The target is an ABM domain-containing protein from Actinomycetes.

Target sequence: MTGAAETVVVVRLRARPGRGEELRALLGELATRVLQEEPRTLRYAFYTEPGSDPVRITVVEQYASPADRAAHDAGVLVEYLPRLLELVDPAPEVVVLEPADLPVRADPAAAARLRL

Starting nanobody, numbered sequentially along its chain: QVQLQESGGGLVQPGGSLRLSCAASGFSLRSSYMSWVRQAPGEGREWVSSITGSNGKIYYADSVKGRFTIARDNVKNTLYLLMDSLKSDDTAVYYCARLPVQYFRYDSWGQGTQVTVSS

Here is the predicted structure of the unmutated complex.
């Protein structure tokens, strides 16, 4: 590690009307490949907003560094992105985050809960 | 600045062939993720084909596999779409577009070229 900061990415998706099941299927294929091929993608978690229609999916991604994120962006994702863009409207919202490093007083075991 | 200009569209009979060109300026196609996207009248945009910037991998939509070929000429800085065995369903305006993957959206589009397949 070069001392680069942990990188978290939040991606927000909204399916086009009637395209929710296609979106879920495509994301399932993508996630399967990422889990098999990209060990440096430390988290690739998918959540829905309960009751959303068209479905809304939030992806939470974790990398040890900006370089590890760049490897993901150049990896399996490049195969799926044009098809993903057909199934969603608006275009995905992408937010890149680093740890806030809040001044929390806790023992080390409890402090683990401040990180993904 | 960044510009994309398509050409090569036209009227063709079913079973015919066309070659579309997309001249790029203001950036290099060599390392750019590029797509062809089409739009038929009254419909949404439909992805056709892509070529990646990092390793030149090529992807096609199922509807065009085996009939269309994407190619990139890094010397002329020009993207191509070679279309064979054209069908009436291929009638559309064809756009080339640049896709910076980290932003999950196309950031540059050409003005499009019309392809019409009719007898």
């Amino acid at each position: 590690m070069t001392g680069a900061a942990e990188t978290v990415v939040v991606v927000r998706l909204r399916a086009r009307p009637g395209r929710g099941e296609e979106l879920r299927a495509l994301l399932g294929e993508l996630a399967t490949r990422v889990l098999q091929e990209e060990p440096r993608t430390l988290r690739y978690a998918f959540y829905t907003e309960p009751g959303s229609d068209p479905v809304r999916i939030t992806v939470v991604e974790q990398y040890a560094s900006p370089a590890d994120r760049a490897a993901h962006d150049a990896g399996v994702l490049v195969e799926y992105l044009p098809r993903l863009l057909e199934l969603v409207d608006p275009a995905p919202e992408v937010v890149v985050l680093e740890p806030a490093d809040l001044p929390v007083r806790a023992d080390p075991a409890a402090a683990a809960r401040l990180r993904l | 600045q960044v510009q994309l200009q398509e050409s090569g569209g036209g009227l063709v009979q079913p079973g015919g062939s066309l070659r579309l060109s997309c001249a790029a300026s203001g950036f290099s196609l060599r390392s750019s993720y590029m797509s062809w996207v089409r739009q038929a009248p009254g419909e949404g945009r439909e992805w056709v084909s892509s070529i990646t910037g990092s390793n030149g991998k090529i992807y096609y939509a199922d509807s065009v596999k085996g009939r269309f070929t994407i190619a990139r000429d890094n010397v002329k800085n020009t993207l191509y779409l070679l279309m064979d065995s054209l069908k009436s369903d291929d009638t559309a305006v064809y756009y080339c577009a640049r896709l910076p993957v980290q932003y999950f959206r196309y950031d540059s589009w050409g003005q499009g070229t019309q392809v019409t397949v009719s007898s």

Nothing here is measured; every structure and outcome is a computed prediction.

## Variant 1

From what the model says, p.Tyr33Met, p.Val101Met and p.Tyr103Met together likely have little effect on binding. Met33 still lies against target Val78 and Pro82 but loses tyrosine's hydrogen bond to the Val78 backbone. Met101 trades target Asp73 for Val78, and Met103 gives up only marginal contacts. Flexible, nonpolar methionine seems an adequate stand-in, but the starting sequence remains the working design.

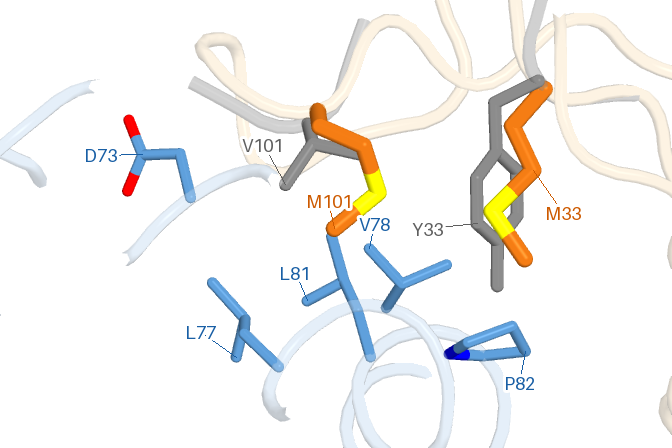
Substitutions p.Val101Met and p.Tyr33Met, old side chains gray and new orange, with target Leu77, Val78, Leu81 and Pro82 in blue. Dashes in these pictures mark polar contacts in a single prediction; the text counts only contacts that most of the models share.

## Variant 2

Should p.Tyr33Asn, p.Tyr59Ala and p.Tyr106Arg be made, recognition of the target is predicted to deteriorate sharply. The three tyrosines cover target Val78, Pro82, Glu79 and Leu85. Their replacements yield no reliable binding geometry, perhaps because small or charged side chains cover this helical surface less well than broad rings.

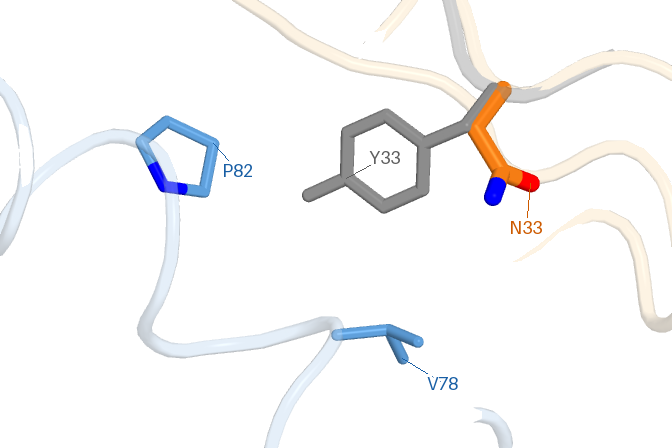
Substitution p.Tyr33Asn, overlaid on the earlier pose, with target Val78 and Pro82.

## Variant 3

Where p.Tyr33Phe, p.Ser50Arg, p.Leu99Asp and p.Gln102Ala are made, predicted affinity falls steeply. The binder can no longer be placed with confidence. Its Leu99 normally meets target Leu81, Pro82 and Leu85, so burying a charged aspartate there is a plausible cause, though the four changes cannot be separated.

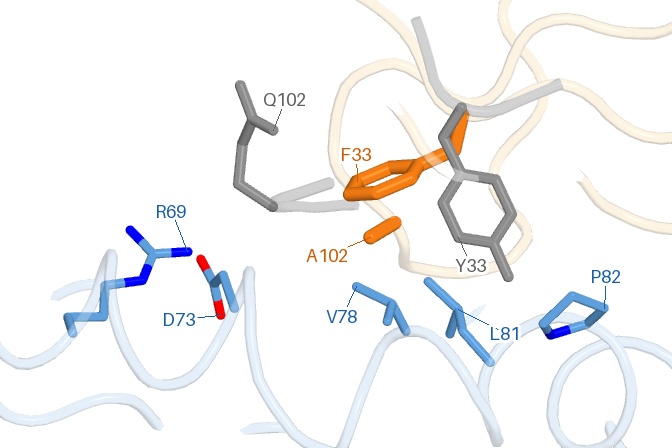
Substitutions p.Tyr33Phe and p.Gln102Ala, overlaid on the earlier pose, with target Arg69, Asp73, Val78 and Pro82.

## Variant 4

According to the model, p.Tyr59Val, p.Leu99His and p.Phe104Leu likely diminish binding greatly. No dependable complex emerges. Histidine would bring polarity to the nonpolar surface around target Leu81, while the smaller Val59 may fall short of target Glu79.

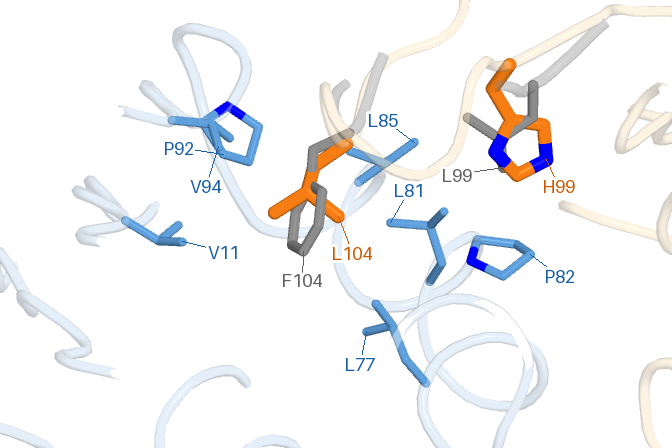
Substitutions p.Phe104Leu and p.Leu99His near target Val11, Leu77, Leu81 and Leu85.

## Variant 5

Should p.Tyr59His, p.Phe104Trp and p.Tyr106Val be made, recognition is expected to be far poorer. The new pose is uncertain. Binder Phe104 occupies a pocket formed by target Val11, Leu77, Leu81, Leu84, Pro92 and Val94. Tryptophan may crowd it, and Val106 may be too short to cover target Leu85.

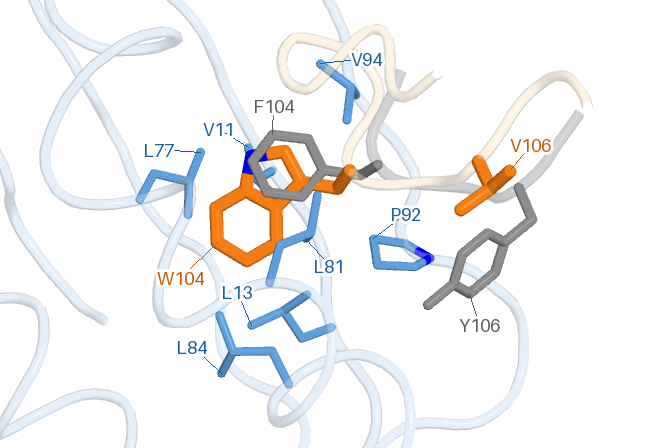
Substitutions p.Phe104Trp and p.Tyr106Val with target Val11, Leu81, Leu84 and Pro92.

## Variant 6

Where p.Tyr33Leu, p.Thr52Phe, p.Leu99Tyr and p.Phe104Ile are made, computed affinity drops a long way. Again the model finds no trustworthy pose. The original residues all meet nonpolar groups around target Val78 and Leu81, and their replacements are largely nonpolar, which suggests that shape matters as well as hydrophobicity.

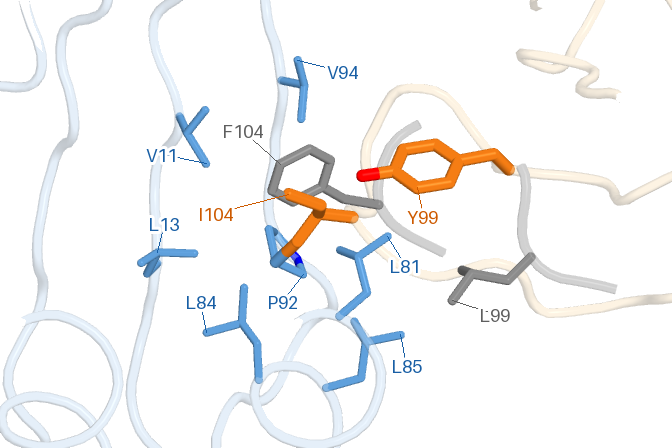
Substitutions p.Phe104Ile and p.Leu99Tyr among target Val11, Leu81, Leu84 and Leu85.

## Variant 7

From what the model says, p.Pro100Asn, p.Tyr103Arg and p.Phe104Gln likely enhance binding greatly. The contacts do not explain the gain. Binder position 100 has no lasting contact before or after, and Arg103, like the tyrosine, only grazes target Pro92 and Val94. Gln104 keeps target Leu81, Pro92 and Val94 but loses Val11, Leu77 and Leu84, while binder Leu99 leaves target Leu85.

Removing a rigid proline or a bulky ring may let the CDR3 loop settle more comfortably, but no single substitution can take the credit. All three enter the working design.

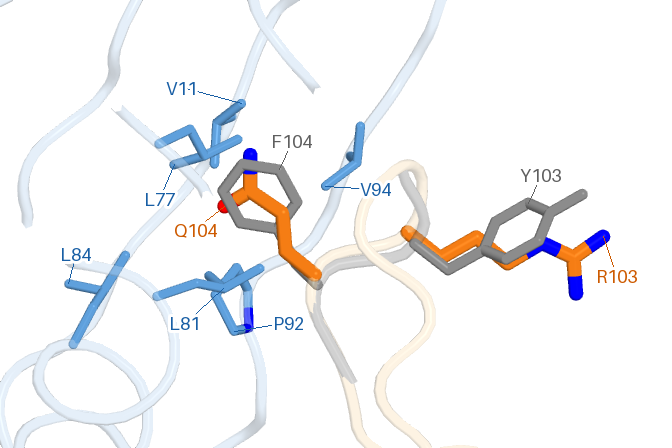
Substitutions p.Phe104Gln and p.Tyr103Arg with target Leu77, Leu81, Pro92 and Val94.

## Variant 8

Should p.Ser50Arg, p.Tyr59Asn and p.Val101Ala be made, modelled recognition deteriorates severely. Binder Val101 fits against target Asp73, Leu77, Val78 and Leu81, which alanine scarcely reaches, and Asn59 loses target Glu79. Arg50 presses on target Pro82 while binder Tyr33 loses both that contact and its hydrogen bond, possibly through crowding.

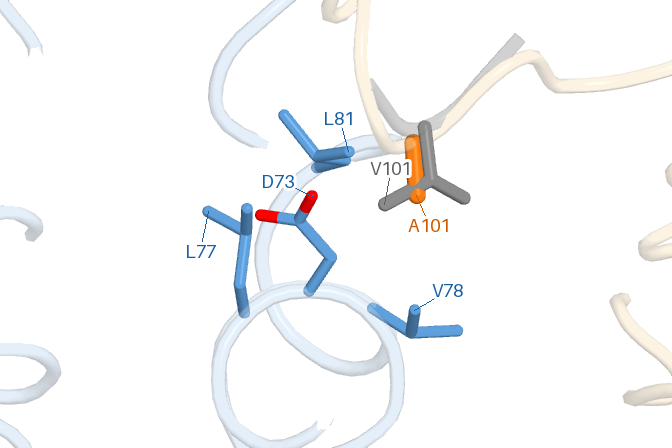
Substitution p.Val101Ala facing target Asp73, Leu77, Val78 and Leu81.

## Variant 9

Where p.Tyr33Val, p.Tyr59Arg, p.Gln104Phe and p.Tyr106Leu are made, predicted affinity declines. Arg59 forms a salt bridge with target Glu79 but approaches the like charge of target Arg33. Phe104 regains target Val11 and Leu77, whereas Leu106 only brushes target Leu85. The binder shifts, and its framework Trp47 loses target Pro82, Arg83 and a hydrogen bond to Glu86, which may outweigh the gains.

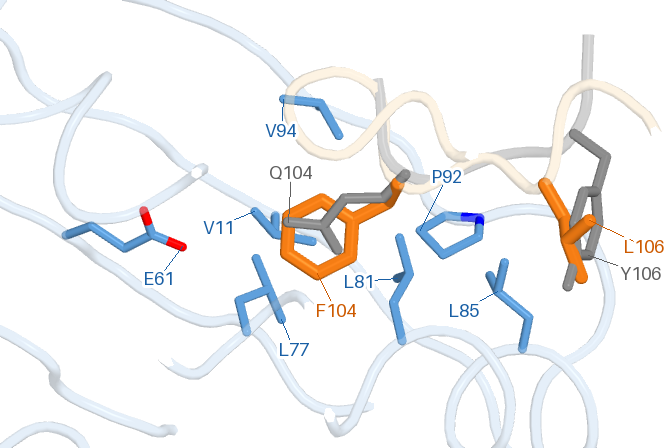
Substitutions p.Gln104Phe and p.Tyr106Leu near target Val11, Leu77, Leu81 and Leu85.

## Variant 10

The model indicates that p.Tyr59Phe, p.Leu99Asn and p.Gln102Met likely diminish binding. Phe59 retains target Glu79, and Met102 adds packing against target Arg69 and Asp73. However, polar Asn99 surrenders leucine's close fit with target Leu81 and Pro82, and binder Arg105 lets go of target Ala91 and the Pro92 backbone. These losses probably dominate.

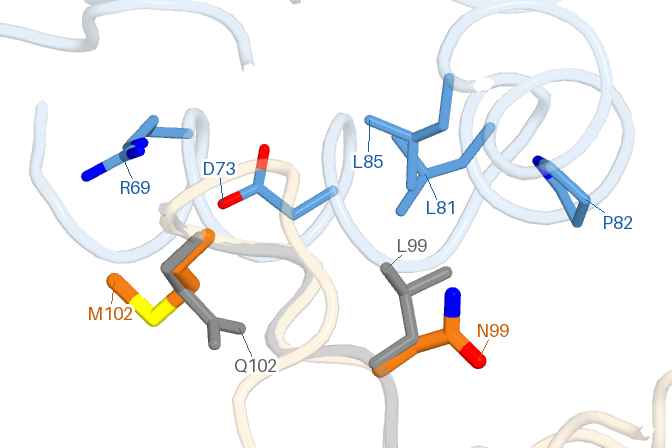
Substitutions p.Gln102Met and p.Leu99Asn with target Arg69, Asp73, Leu81 and Pro82.

## Variant 11

Should p.Leu29Ile, p.Ser54Arg and p.Gln104Leu be made, recognition is predicted to continue essentially unaltered. Binder positions 29 and 54 stay out of contact. Leu104 adds target Val11 and Leu77 to glutamine's partners without net benefit, so fuller packing of this pocket appears tolerated but unnecessary. The working design stands.

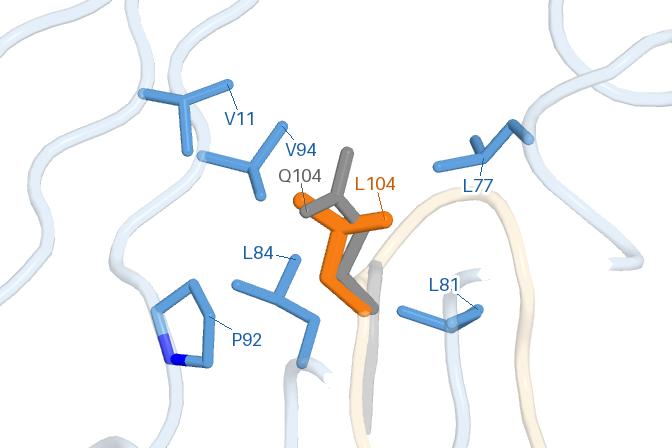
Substitution p.Gln104Leu among target Val11, Leu77, Leu81, Pro92 and Val94.

## Variant 12

Where p.Tyr33Phe, p.Tyr59Lys, p.Leu99Glu and p.Val101Ile are made, computed affinity plunges. Lys59 pairs with target Glu79, but Glu99 only skims target Val78 and Leu81, and Ile101 keeps just target Asp73. The binder moves, separating its Trp47 from target Arg83 and Glu86. A salt bridge seems poor compensation for disrupted nonpolar packing.

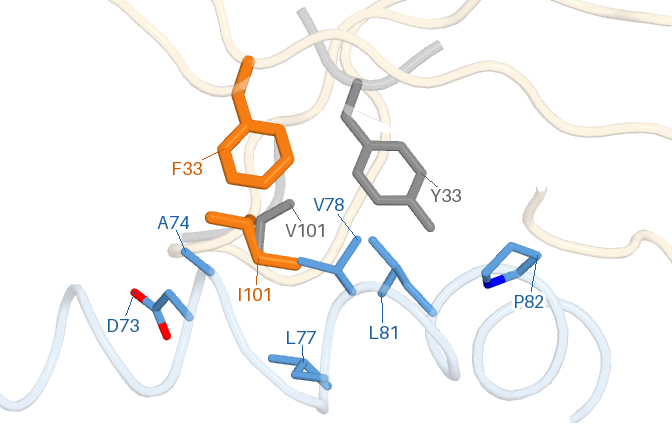
Substitutions p.Val101Ile and p.Tyr33Phe beside target Asp73, Ala74, Val78 and Pro82.

## Variant 13

From what the model says, p.Gly53Pro, p.Asn100Asp, p.Gln102Pro and p.Gln104Leu likely leave binding much the same. Pro102 preserves the hydrogen bond to target Arg69, which uses the binder's backbone. Leu104 again reaches more of the pocket, while binder Tyr33 loses its hydrogen bond and target Pro82, and binder Thr52 leaves target Val78. These effects may cancel, and nothing is carried forward.

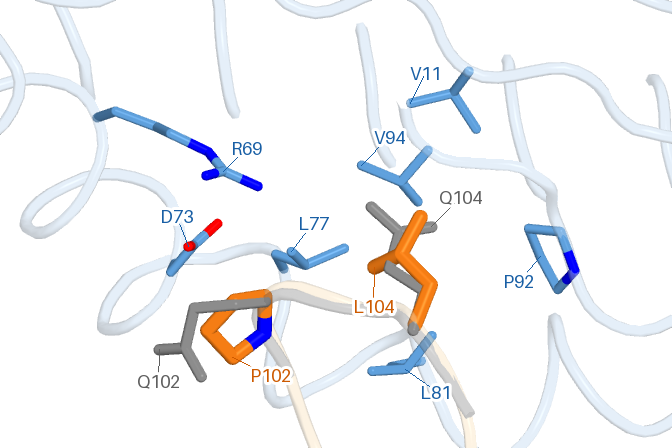
Substitutions p.Gln104Leu and p.Gln102Pro with target Val11, Arg69, Leu77 and Leu81.

## Variant 14

Should p.Ser50Phe, p.Arg103Val, p.Gln104Ser and p.Arg105Ile be made, recognition is expected to deteriorate greatly. Ile105 lacks arginine's hydrogen bond to the target Pro92 backbone, and short Ser104 misses target Val94. Phe50 settles on target Val78 and Pro82, apparently displacing binder Tyr33 and Leu99 from that proline.

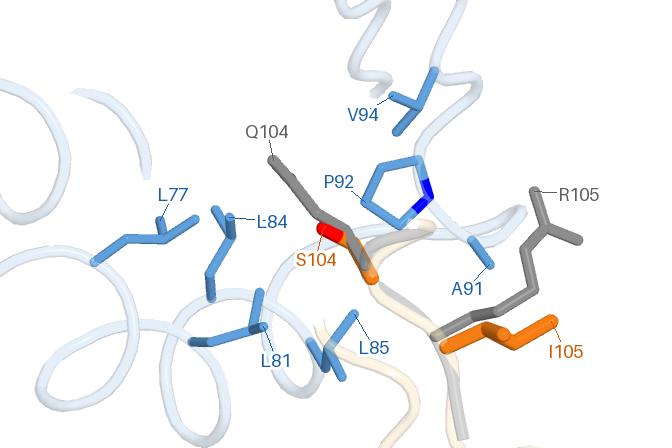
Substitutions p.Gln104Ser and p.Arg105Ile near target Leu81, Ala91, Pro92 and Val94.

## Variant 15

Where p.Leu29Val, p.Ser31Asp, p.Ile58Thr and p.Gln102Pro are made, predicted affinity is preserved. The first three positions make no sustained contact in either form, and Pro102 retains the backbone hydrogen bond to target Arg69. The interface is little changed, and the working design stays.

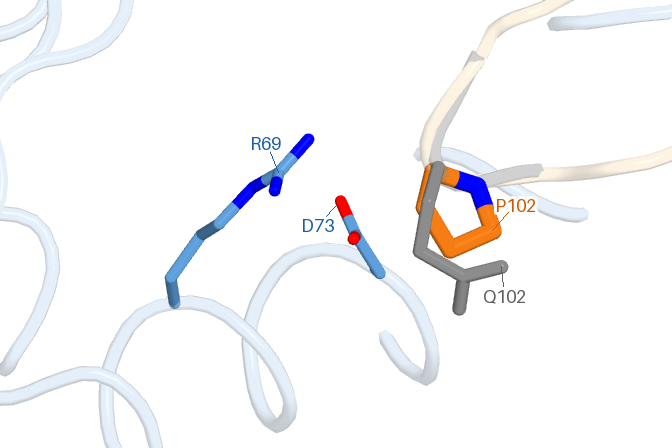
Substitution p.Gln102Pro beside target Arg69 and Asp73.

## Variant 16

By the model's account, p.Tyr59Arg, p.Val101Leu, p.Gln102Tyr and p.Gln104Met likely weaken binding severely. Arg59 again bridges to target Glu79 while nearing target Arg33. Leu101 leaves target Leu77, Val78 and Leu81, and binder Tyr33 loses its contacts as the pose shifts. Every variant with a positive residue at binder position 59 shifts, hinting that this charge draws the binder out of register.

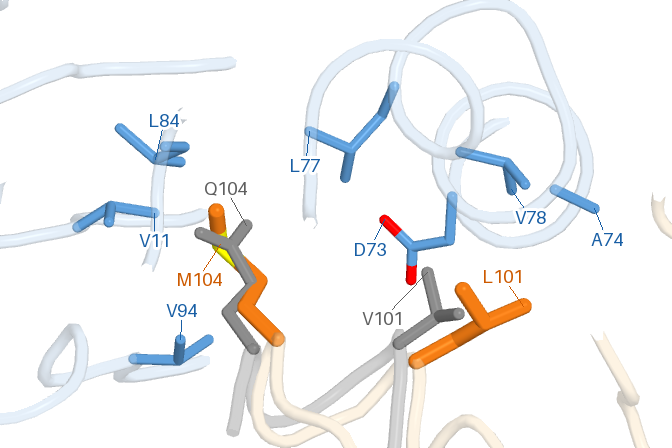
Substitutions p.Gln104Met and p.Val101Leu with target Val11, Asp73, Ala74 and Leu77.

## Variant 17

Should p.Tyr33Phe, p.Ser50Asp, p.Tyr59Met and p.Arg103Asn be made, modelled recognition becomes far poorer. Packing largely survives, and binder Lys57 even gains a salt bridge to target Glu79, so the contacts explain little. Phe33 does lose the hydrogen bond to target Val78, and Asp50 may carry an unpaired charge too close to target Pro82.

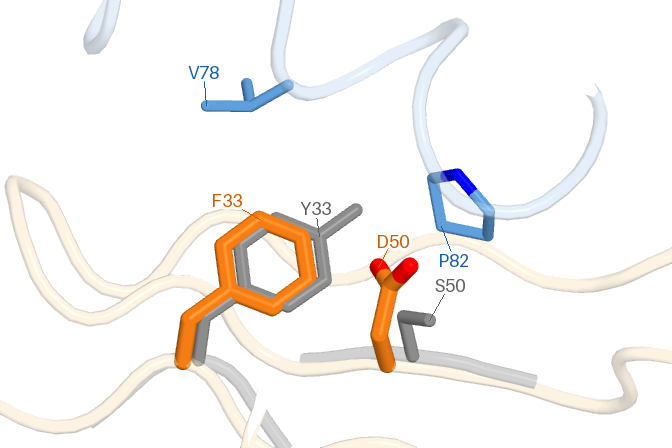
Substitutions p.Tyr33Phe and p.Ser50Asp next to target Val78 and Pro82.

## Variant 18

Where p.Leu29Val, p.Tyr33Val, p.Lys57Arg and p.Gln102Pro are made, this binder's predicted affinity climbs. Val33 keeps only its packing against target Val78, so tyrosine's hydrogen bond appears dispensable. Val29 makes no steady contact, Arg57 lightly meets target Ala74 and Gly75, and Pro102 holds the bond to target Arg69. Binder Gln104 gains target Leu77, although binder Trp47 and Arg105 lose packing against target Glu86 and Ala91, respectively.

Val29 and Pro102 also appear in neutral variant 15, which points tentatively to Val33, Arg57 or the combination. All four join the working design.

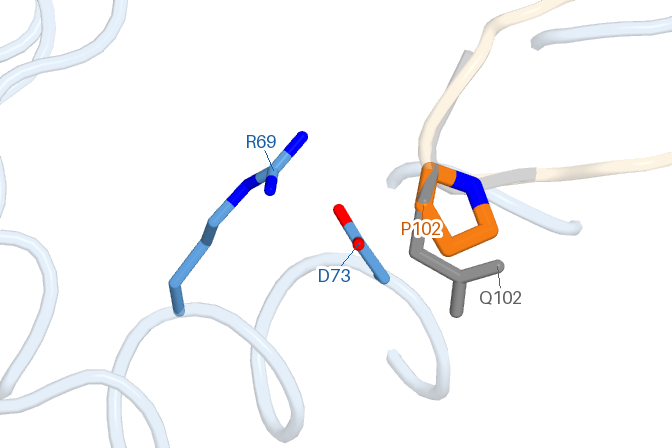
Substitution p.Gln102Pro with target Arg69 and Asp73.

## Variant 19

From what the model says, p.Thr52Met, p.Pro102Gln and p.Gln104Tyr likely diminish binding. Met52 keeps target Val78, Gln102 adds target Asp73, and Tyr104 adds target Val11 and Leu84, so lost contacts cannot be blamed. The ring may strain the loop, or removing proline may loosen it in this setting.

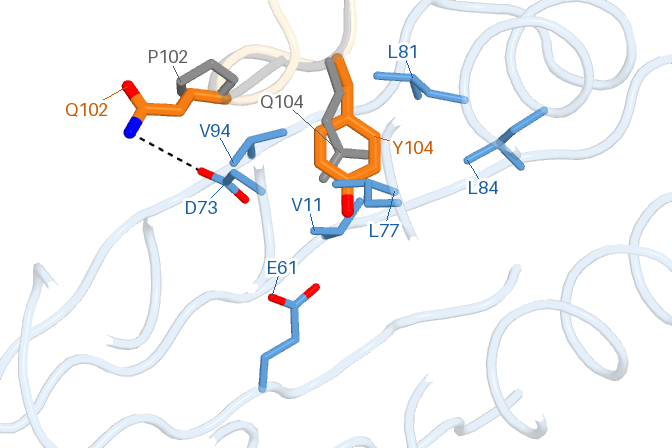
Substitutions p.Gln104Tyr and p.Pro102Gln near target Val11, Asp73, Leu77 and Leu84.

## The final design and what the target favors

Variant 18 is the best design overall and is predicted to bind far better than the starting nanobody. It combines p.Pro100Asn, p.Tyr103Arg and p.Phe104Gln with p.Leu29Val, p.Tyr33Val, p.Lys57Arg and p.Gln102Pro, and its interface is modelled with confidence.

Final sequence: QVQLQESGGGLVQPGGSLRLSCAASGFSVRSSVMSWVRQAPGEGREWVSSITGSNGRIYYADSVKGRFTIARDNVKNTLYLLMDSLKSDDTAVYYCARLNVPRQRYDSWGQGTQVTVSS

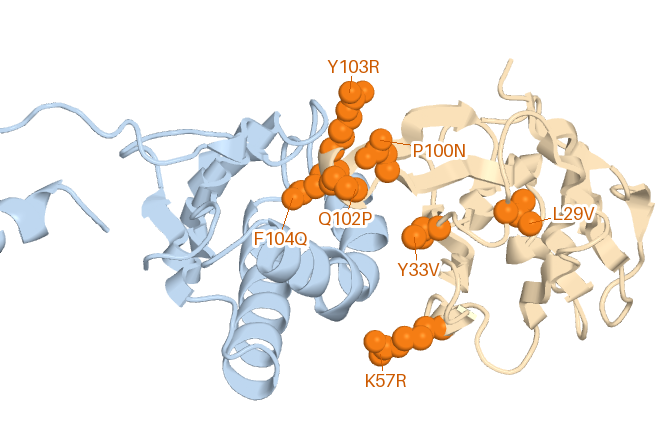
The final complex, target pale blue and binder pale orange, with side chains that differ from the start as orange spheres.

Because substitutions come in groups, preferences at single positions are inferences. The predictions favor compact nonpolar side chains against target Leu77, Val78, Leu81 and Pro82, supplied by binder Leu99, Val101 and Val33, with Thr52 alongside. Aromatic binder residues flank this core: Trp47 on target Pro82 and Arg83, Tyr59 on target Glu79, and Tyr106 on target Leu85. The backbones of binder Trp47 and Pro102 add hydrogen bonds to target Glu86 and Arg69. At binder position 104, a medium-sized glutamine or leucine suits the pocket beside target Pro92 and Val94.

On the binder, the predictions disfavor polar or charged residues at 99, bulk or charge at 50, positive charge at 59 and aromatic rings at 104. They favor keeping the fit along the target's helical surface over adding contacts or salt bridges that disturb it.